Designing an antibody against acylphosphatase

The target is an acylphosphatase from unclassified Gammaproteobacteria: MSNKTVYGWVAGRVQGVAYRASMQQEAHRLELTGWVQNLPDGRVEFLACGLGDHVDHLVQWARQGPTFARVDQLHDEERPFQDLGSFEVRR

The starting antibody Fv, its heavy (H:) and light (L:) chains each numbered sequentially: VH: EVQLVESGGGLVQPGGSLRLSCAASGFTFSDAEIHWVRQAPGKGLEWVARILIPLSLPRYADSVKGRFTISADTSKNTAYLQMNSLRAEDTAVYYCARLGDPNDPNGFVLAYWGQGTLVTVSS VL: DIQMTQSPSSLSASVGDRVTITCRASQDLGPDDESAIAWYQQKPGKAPKLLIYWASNLESGVPSRFSGSGSGTDFTLTISSLQPEDFATYYCQQYLKLPFTFGQGTKVEIK

Predicted complex (target, then binder):
């Protein structure tokens, strides 16, 4: 099973709704590394690294997000694999 | 309604084996994450293992790694804990538990628990 | 592994008393309302029951006399007016990462 790295972002009502903390927990249960952070324009961006099937599940989760989020758009793109040590919420 | 029903506990000698079952209903089992948590008599709670069912992704506490195997059978809506090379310190009530639904606010916490099944490892 | 330390180990209180139980994590569990900590109630012979998650969020069906607070590494469960049915052992638990770990428990006894 091959590793991959995905960069993505979501747009909509995605800040102030625990999106970053929830993504960190989802990434932990999927055993992924990477990061998630708010963008100044109201989007949330992320990088997810790990086994390809696990990364795909995170991206699928990201389309819905936590209960109070409304995800209007999602963008994802594959990137060269990166080996990160943890999944961090960046401020 | 979410239900988790453990069975298969009993008395077993050290070095023996036992398989616990966790029969599930009231939710989509194939999407779930199932955990086992144990409690020795008069003691606190100790996390034992989990399986993330959609990925067949198990994880174990160091104290049981190599001796216990968690699995799930989606055709029977049942999770299992195969316990081999049992020791006296494995004596406990074993609880099956489930995280909340992934998008719910309680989606990352053990929100649903079974009644427990007692395993006694004794000569 | 993240260690969870509860205080006190036991306490005795009267019906109507305000009860406070504390829990310390060996690592930061996240900011304010995003801390990955839960509180459980367990009565003898029964499974644990979820009371609080994300440090301060009350699980559905749990009486409003239960509340949680804290951030970072220090957390508190409060029962504002102790009732006879609150006689139980209480556990904190971190779910930031595996292995999930629990405090050693606090037994609350009615005088």
């Amino acid at each position: 099973m091959s590793n991959k790295t995905v960069y993505g972002w979501v747009a909509g009502r995605v800040q102030g709704v625990a999106y970053r903390a929830s993504m960190q927990q989802e990434a932990h249960r999927l055993e992924l590394t990477g990061w998630v952070q708010n963008l100044p324009d109201g989007r949330v961006e992320f990088l997810a690294c790990g086994l390809g099937d696990h990364v795909d599940h995170l991206v699928q989760w990201a389309r819905q997000g936590p209960t109070f989020a409304r995800v209007d758009q999602l963008h994802d793109e594959e990137r060269p694999f990166q080996d990160l040590g943890s999944f961090e919420v960046r401020r | 309604e979410v239900q988790l029903v453990e069975s298969g506990g009993g008395l077993v000698q050290p070095g023996g084996s036992l398989r616990l079952s966790c029969a599930a209903s009231g939710f989509t089992f194939s999407d779930a994450e199932i955990h086992w948590v144990r409690q020795a008599p008069g003691k606190g709670l100790e996390w034992v293992a989990r399986i993330l069912i959609p990925l067949s992704l198990p994880r174990y506490a160091d104290s049981v790694k190599g001796r216990f195997t968690i699995s799930a059978d989606t055709s029977k809506n049942t999770a299992y804990l195969q316990m081999n090379s049992l020791r006296a310190e494995d004596t406990a009530v074993y609880y099956c538990a489930r995280l909340g639904d992934p998008n719910d606010p309680n989606g990352f916490v053990l929100a649903y628990w079974g009644q427990g099944t007692l395993v006694t490892v004794s000569s | 592994d993240i260690q969870m330390t509860q205080s006190p180990s036991s306490l005795s209180a009267s019906v109507g008393d305000r009860v406070t139980i504390t829990c310390r994590a060996s690592q930061d569990l996240g900011p304010d309302d995003e801390s990955a900590i839960a509180w459980y109630q367990q009565k003898p012979g029964k499974a644990p029951k979820l009371l609080i998650y994300w440090a301060s969020n009350l699980e559905s069906g749990v009486p409003s006399r239960f509340s949680g607070s804290g951030s970072g590494t220090d957390f508190t469960l409060t029962i504002s007016s102790l009732q006879p049915e609150d006689f139980a052992t209480y556990y904190c638990q971190q779910y930031l990462k595996l292995p999930f770990t629990f405090g050693q428990g606090t037994k609350v006894e009615i005088k």

Every structure and outcome here is a computer prediction, and nothing has been measured in a laboratory.

Design 1. Problem: What happens with tyrosine in place of H:Leu57 and lysine in place of H:Arg59? The leucine rests against the target's Glu31 and His54 (target residues carry no prefix), and the arginine forms a salt bridge with Glu31. Solution: The design scores far below the starting antibody, with no reliable binding arrangement. Lysine keeps the charge, so the ring's bulk or lysine's shorter reach may be responsible.

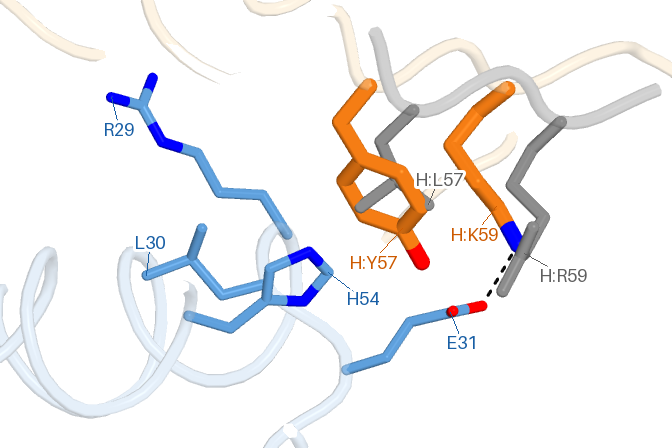
H:Tyr57 and H:Lys59 near Glu31 and His54, with old side chains gray, new ones orange and target residues blue. These views use one predicted model apiece and draw its polar contacts as dashes; the discussion ignores those that don't recur across predictions.

Design 2. Problem: H:Arg50 pairs with Glu31 and hydrogen-bonds to the Arg29 backbone, while H:Asn103 hydrogen-bonds to Gln64, Gly65 and Thr67. What does tyrosine in place of each do? Solution: It is predicted to weaken binding greatly, leaving the complex uncertain. Tyrosine cannot supply the salt bridge to Glu31, a plausible cause, though either substitution could contribute.

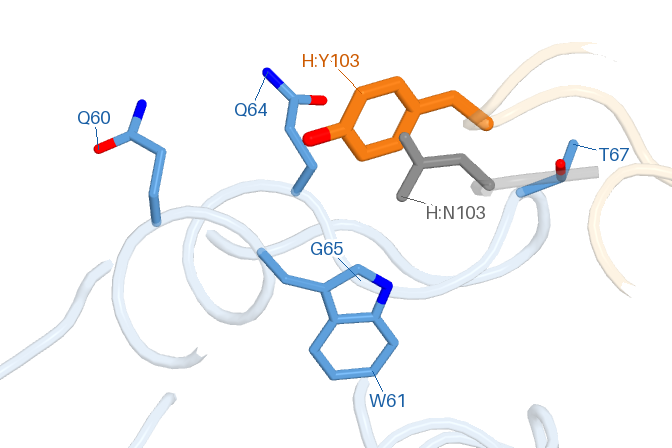
Tyrosine in place of H:Asn103, near Gln64, Gly65 and Thr67.

Design 3. Problem: How does the antibody fare with glycine in place of H:Leu52, which lies against Arg29, and phenylalanine in place of L:Ala36, which grazes Gln25? Solution: It scores far below the running best and finds no convincing fit. Glycine may leave Arg29 unsupported, or phenylalanine may crowd the helix bearing Gln25.

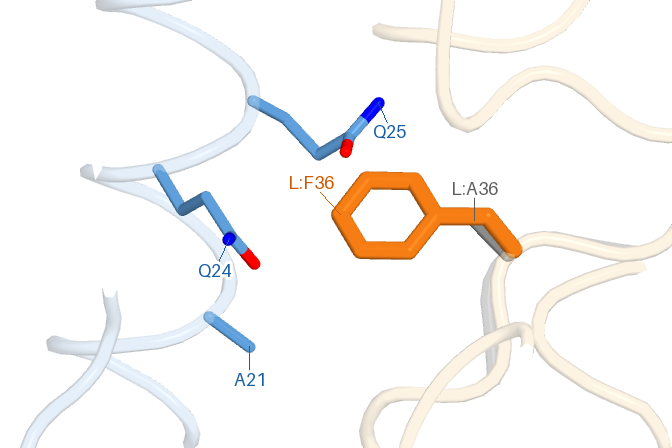
Phenylalanine in place of L:Ala36, laid onto the earlier design's pose near Gln24 and Gln25.

Design 4. Problem: H:Pro54 only brushes His57, whereas H:Asn103 bonds to the stretch from Gln64 to Thr67. What follows from arginine in place of the proline and glycine in place of the asparagine? Solution: Predicted binding weakens sharply, and the antibody's placement becomes doubtful. Removing a rigid proline and adding a flexible glycine could loosen both binding loops.

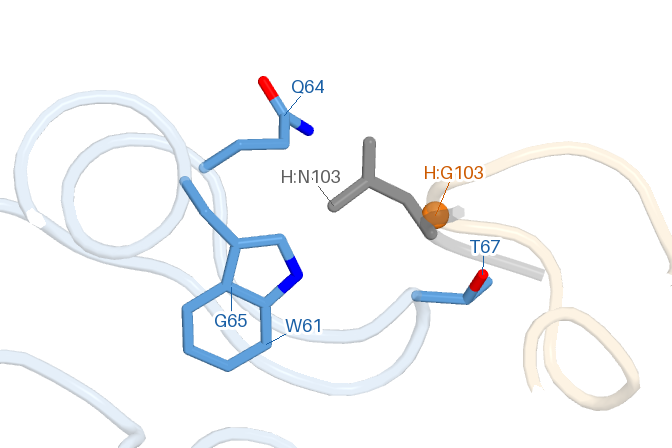
Glycine in place of H:Asn103, near Gln64, Gly65 and Thr67.

Design 5. Problem: Consider aspartate in place of H:Leu52, against Arg29, and methionine in place of L:Ala36, just touching Gln25. How does this pair compare? Solution: It scores far below the running best, with no dependable complex. Aspartate might attract Arg29, yet the result matches design 3, suggesting that position 52 needs a hydrophobic side chain, position 36 a small one, or both.

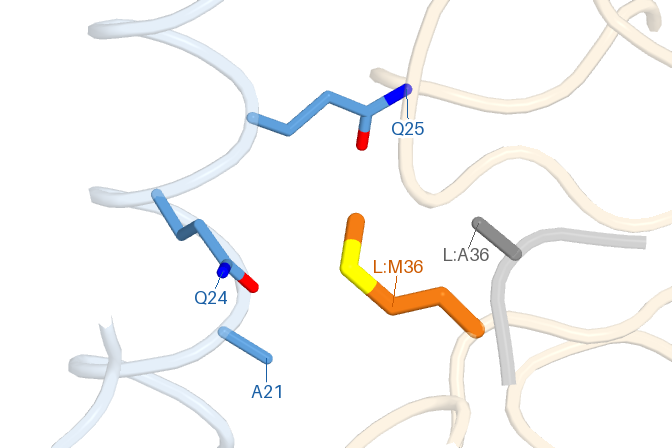
Methionine in place of L:Ala36, near Ala21, Gln24 and Gln25.

Design 6. Problem: L:Trp54 covers Ala21 and Gln25, and L:Leu96 meets His28 through close contact and a backbone hydrogen bond. What about leucine in place of the tryptophan and glutamate in place of L:Leu96? Solution: The pair is predicted to weaken binding severely, and no clear binding mode emerges. Losing the broad ring may uncover the helix, while glutamate may be costly to bury.

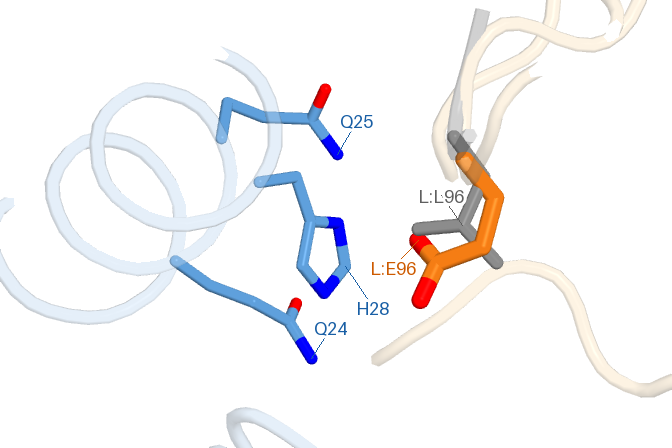
Glutamate in place of L:Leu96, near Gln24, Gln25 and His28.

Design 7. Problem: H:Arg50 bonds to Glu31 and the Arg29 backbone, and H:Leu57 touches Glu31 and His54. What comes of glutamate in place of the arginine and glutamine in place of the leucine? Solution: The design scores far below the running best and cannot be placed with confidence. An attraction to Glu31 probably becomes a repulsion, and glutamine also gives up hydrophobic surface.

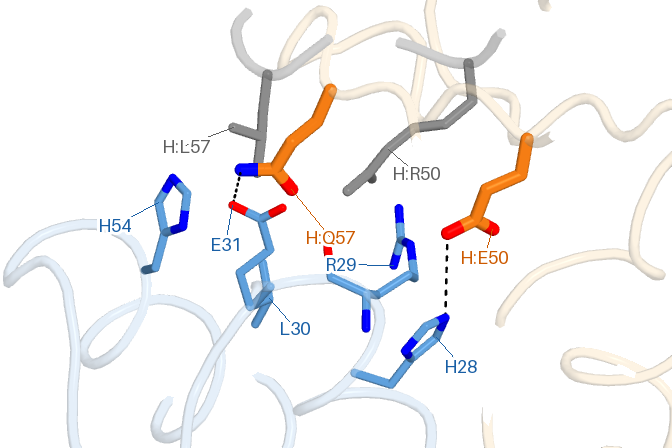
H:Glu50 and H:Gln57 near Arg29, Glu31 and His54.

Design 8. Problem: H:Pro102 skims Arg29 and Trp61, and L:Leu96 leans on His28. Does leucine in place of the proline, with methionine in place of L:Leu96, change anything? Solution: Predicted binding is about level with the running best, still the starting antibody. H:Leu102 settles against Trp61, while L:Met96 keeps the backbone bond to His28 but loses the snug contact. Gain and loss may cancel.

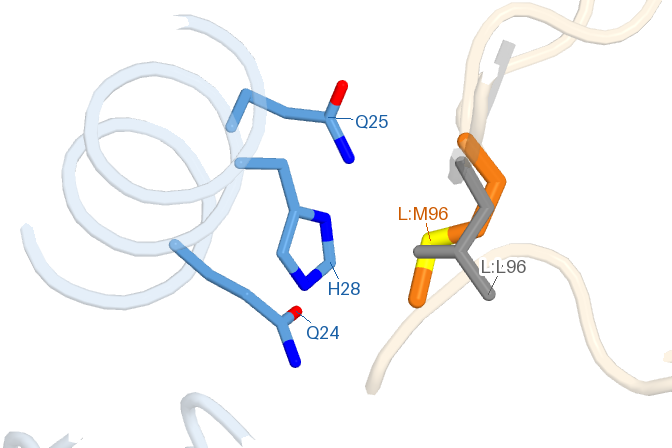
Methionine in place of L:Leu96, near Gln24, Gln25 and His28.

Design 9. Problem: What results from lysine in place of H:Pro54, at the edge of His57, and tyrosine in place of H:Asn103, bonded to Gln64, Gly65 and Thr67? Solution: The design scores about the same as the running best, which stays. H:Lys54 meets His57 as H:Leu55 lets go of it. H:Tyr103 lies against Trp61 and Gln64, losing the hydrogen bonds to Gln64 and Gly65 but keeping its backbone bonds to Thr67. This tolerance points to the loss of H:Arg50 as the likelier trouble in design 2.

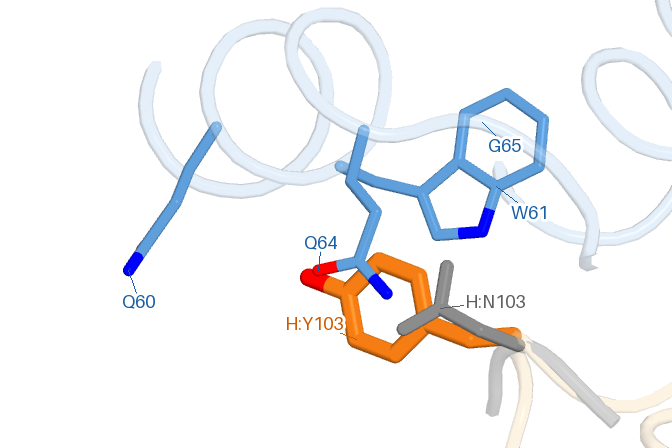
Tyrosine in place of H:Asn103, near Trp61, Gln64 and Gly65.

Design 10. Problem: H:Phe108 nestles among Ser22, Gln25, Glu26 and Arg29, and H:Asn103 holds Gln64, Gly65 and Thr67. What is the effect of leucine in place of the phenylalanine and aspartate in place of the asparagine? Solution: Modelled binding weakens drastically, with no trustworthy arrangement. Leucine may cover too little of the helix, or aspartate may miss asparagine's ability to donate side-chain hydrogen bonds.

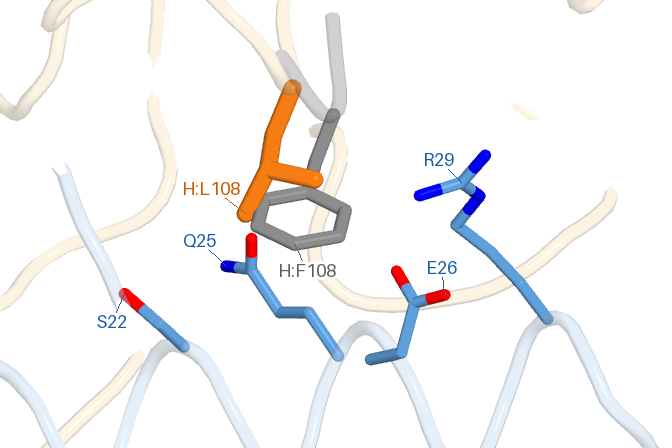
Leucine in place of H:Phe108, near Ser22, Gln25, Glu26 and Arg29.

Design 11. Problem: H:Glu33 forms a salt bridge with Arg29, as H:Arg50 does with Glu31. How do tyrosine in place of H:Glu33 and glutamine in place of H:Arg50 perform? Solution: They score far below the running best, and the complex is unresolved. Both replacements can hydrogen-bond, but neutral groups probably cannot stand in for these matched charges.

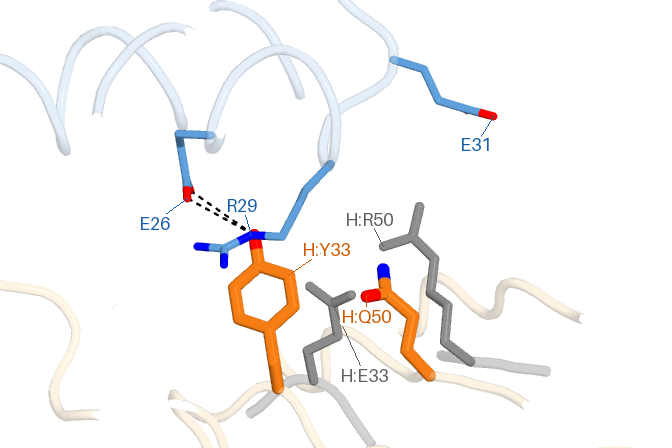
H:Tyr33 and H:Gln50 near Glu26, Arg29 and Glu31.

Design 12. Problem: H:Leu57 contacts Glu31 and His54, and H:Arg59 pairs with Glu31. What if tyrosine goes in place of the leucine and methionine in place of the arginine? Solution: The substitutions are predicted to weaken binding greatly, leaving no settled orientation. As in design 1, the shared tyrosine may not fit, or arginine may be specifically needed; the two remain entangled.

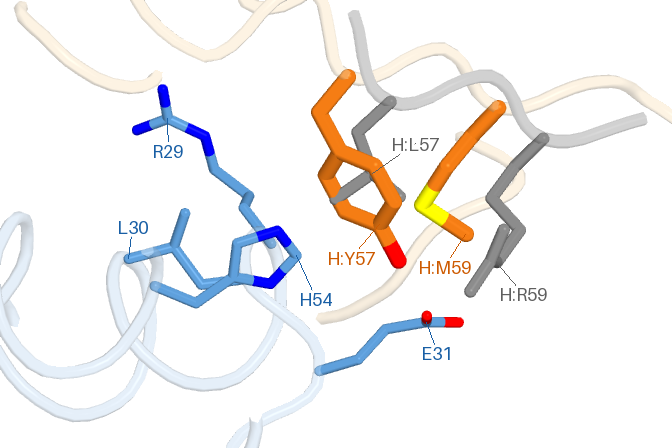
H:Tyr57 and H:Met59 near Glu31 and His54.

Design 13. Problem: H:Arg50 holds Glu31 and the Arg29 backbone, while L:Tyr95 bonds to Gln25 through its own backbone. Where do asparagine in place of the arginine and alanine in place of the tyrosine lead? Solution: The design scores below the running best. L:Ala95 keeps the Gln25 bond, but H:Asn50 has no lasting contact with the target. H:Arg59 takes over the Arg29 backbone bond and eases away from Glu31, apparently an incomplete substitute.

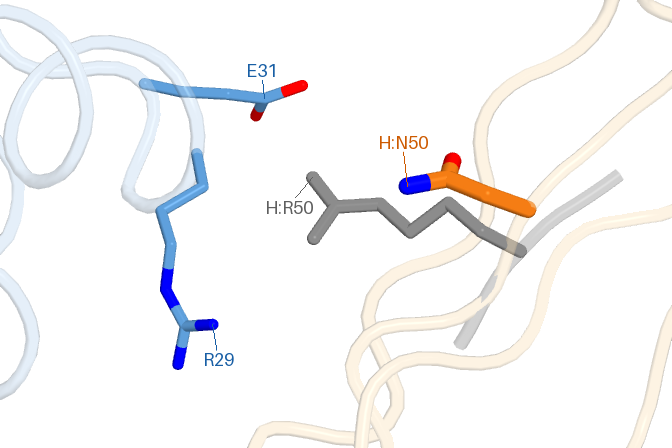
Asparagine in place of H:Arg50, near Arg29 and Glu31.

Design 14. Problem: Now take arginine in place of H:Asn103, the partner of Gln64, Gly65 and Thr67, with alanine in place of L:Tyr95, the partner of Gln25. What happens? Solution: The pair is predicted to strengthen binding and is carried forward as the running best. H:Arg103 lies along Gln64, and the backbone bonds to Thr67 and Gln25 survive. H:Pro102 now presses against Arg29 and Trp61, although H:Arg59 sits less closely against Glu31. A better-seated heavy-chain loop may explain the gain, which cannot be assigned to either substitution alone.

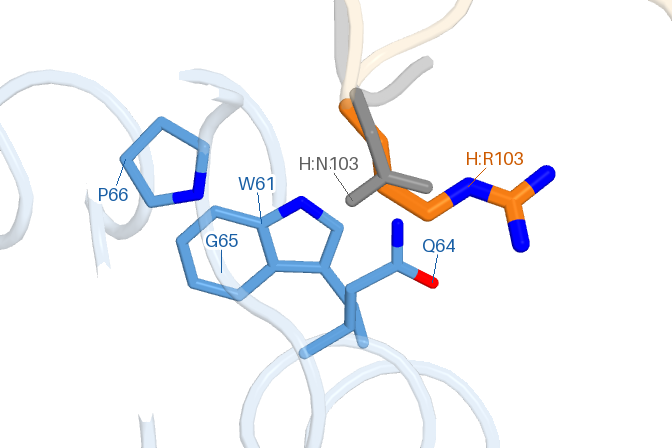
Arginine in place of H:Asn103, near Trp61, Gln64 and Gly65.

Design 15. Problem: H:Pro102 now touches Arg29 and Trp61, with a backbone bond to the latter, and H:Arg50 still holds Glu31 and Arg29. What does valine in place of the proline do alongside glutamine in place of the arginine? Solution: The design scores far below the running best and has no credible docking. Every design lacking H:Arg50 has fared worse, making that loss the leading suspect, though valine may also disturb the loop.

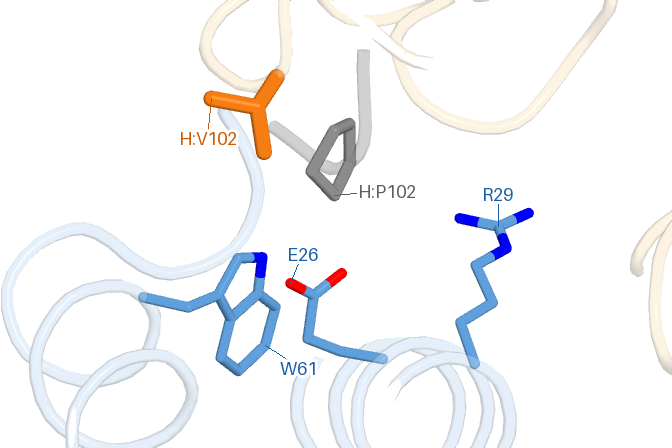
Valine in place of H:Pro102, near Glu26, Arg29 and Trp61.

Design 16. Problem: L:Glu34 touches Ala21, and L:Leu96 contacts His28. How do tryptophan in place of the glutamate and tyrosine in place of the leucine compare? Solution: They score above the running best, and both are kept. L:Trp34 spans Ala18 and Ala21, while L:Tyr96 retains the His28 contacts and both touches and hydrogen-bonds to Gln24. L:Lys97 also reaches His28, and H:Leu55 reaches Asp53. The rings probably cover more of this face, with tyrosine's hydroxyl suiting a polar neighbor.

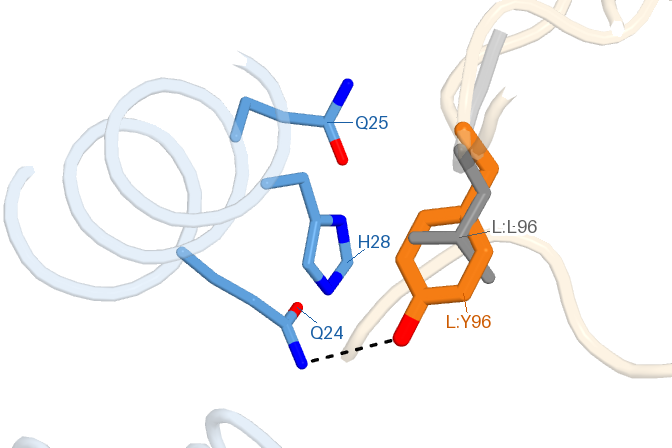
Tyrosine in place of L:Leu96, near Gln24, Gln25 and His28.

Design 17. Problem: L:Trp34 covers Ala18 and Ala21, and L:Ala95 bonds to Gln25. What happens on restoring glutamate in place of the tryptophan and tyrosine in place of the alanine? Solution: The reversal is predicted to weaken binding, so the running best stands. Both positions keep their partners, but H:Pro102 loses Arg29 and Trp61. At least one of L:Trp34 and L:Ala95 therefore seems useful, perhaps indirectly; their own contacts do not explain the difference.

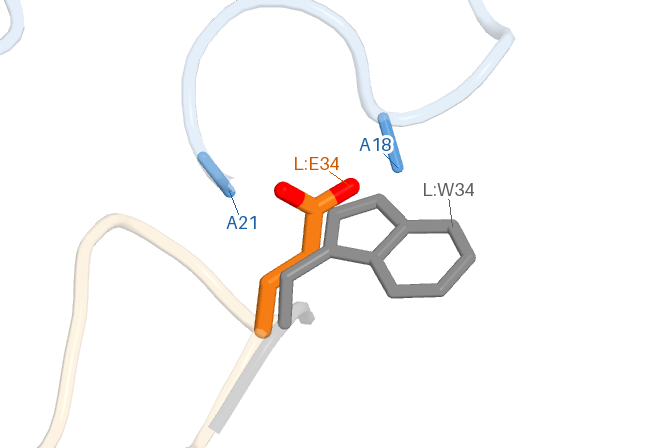
Glutamate in place of L:Trp34, near Ala18 and Ala21.

The overall best is design 16, which carries H:Arg103, L:Trp34, L:Ala95 and L:Tyr96. It scores far above the starting antibody, with a confidently predicted interface.

Its sequence: VH: EVQLVESGGGLVQPGGSLRLSCAASGFTFSDAEIHWVRQAPGKGLEWVARILIPLSLPRYADSVKGRFTISADTSKNTAYLQMNSLRAEDTAVYYCARLGDPRDPNGFVLAYWGQGTLVTVSS VL: DIQMTQSPSSLSASVGDRVTITCRASQDLGPDDWSAIAWYQQKPGKAPKLLIYWASNLESGVPSRFSGSGSGTDFTLTISSLQPEDFATYYCQQAYKLPFTFGQGTKVEIK

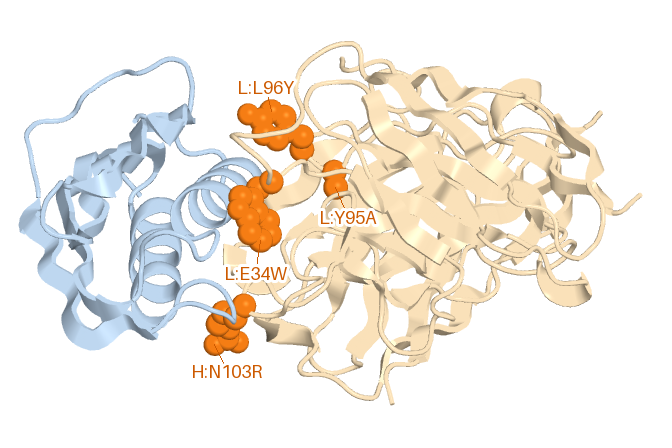
The final complex, with the target pale blue, the antibody pale orange and side chains that differ from the start as orange spheres.

What does this target want? The predictions favor matched charges at Arg29 and Glu31, supplied by H:Glu33, H:Arg59 and, most consistently, H:Arg50. In the final model, L:Asp32 also pairs with Arg20. Along the stretch from Ala18 to Arg29, they favor aromatic cover from H:Phe108, L:Trp34, L:Trp54 and L:Tyr96, whose polar ring suits Gln24. H:Leu55 and H:Leu57 provide hydrophobic contact around His54, and H:Pro102 meets Trp61. Position H:103 accepts a large side chain beside Gln64 while its backbone holds Thr67, and alanine suffices at L:95, where the backbone bonds to Gln25.

The predictions argue against replacing H:Arg50. Because substitutions came in pairs, the other warnings are less certain: avoid bulk at L:36, tyrosine at H:57, smaller side chains at H:108 or L:54, glycine or aspartate at H:52 or H:103, and glutamate at L:96.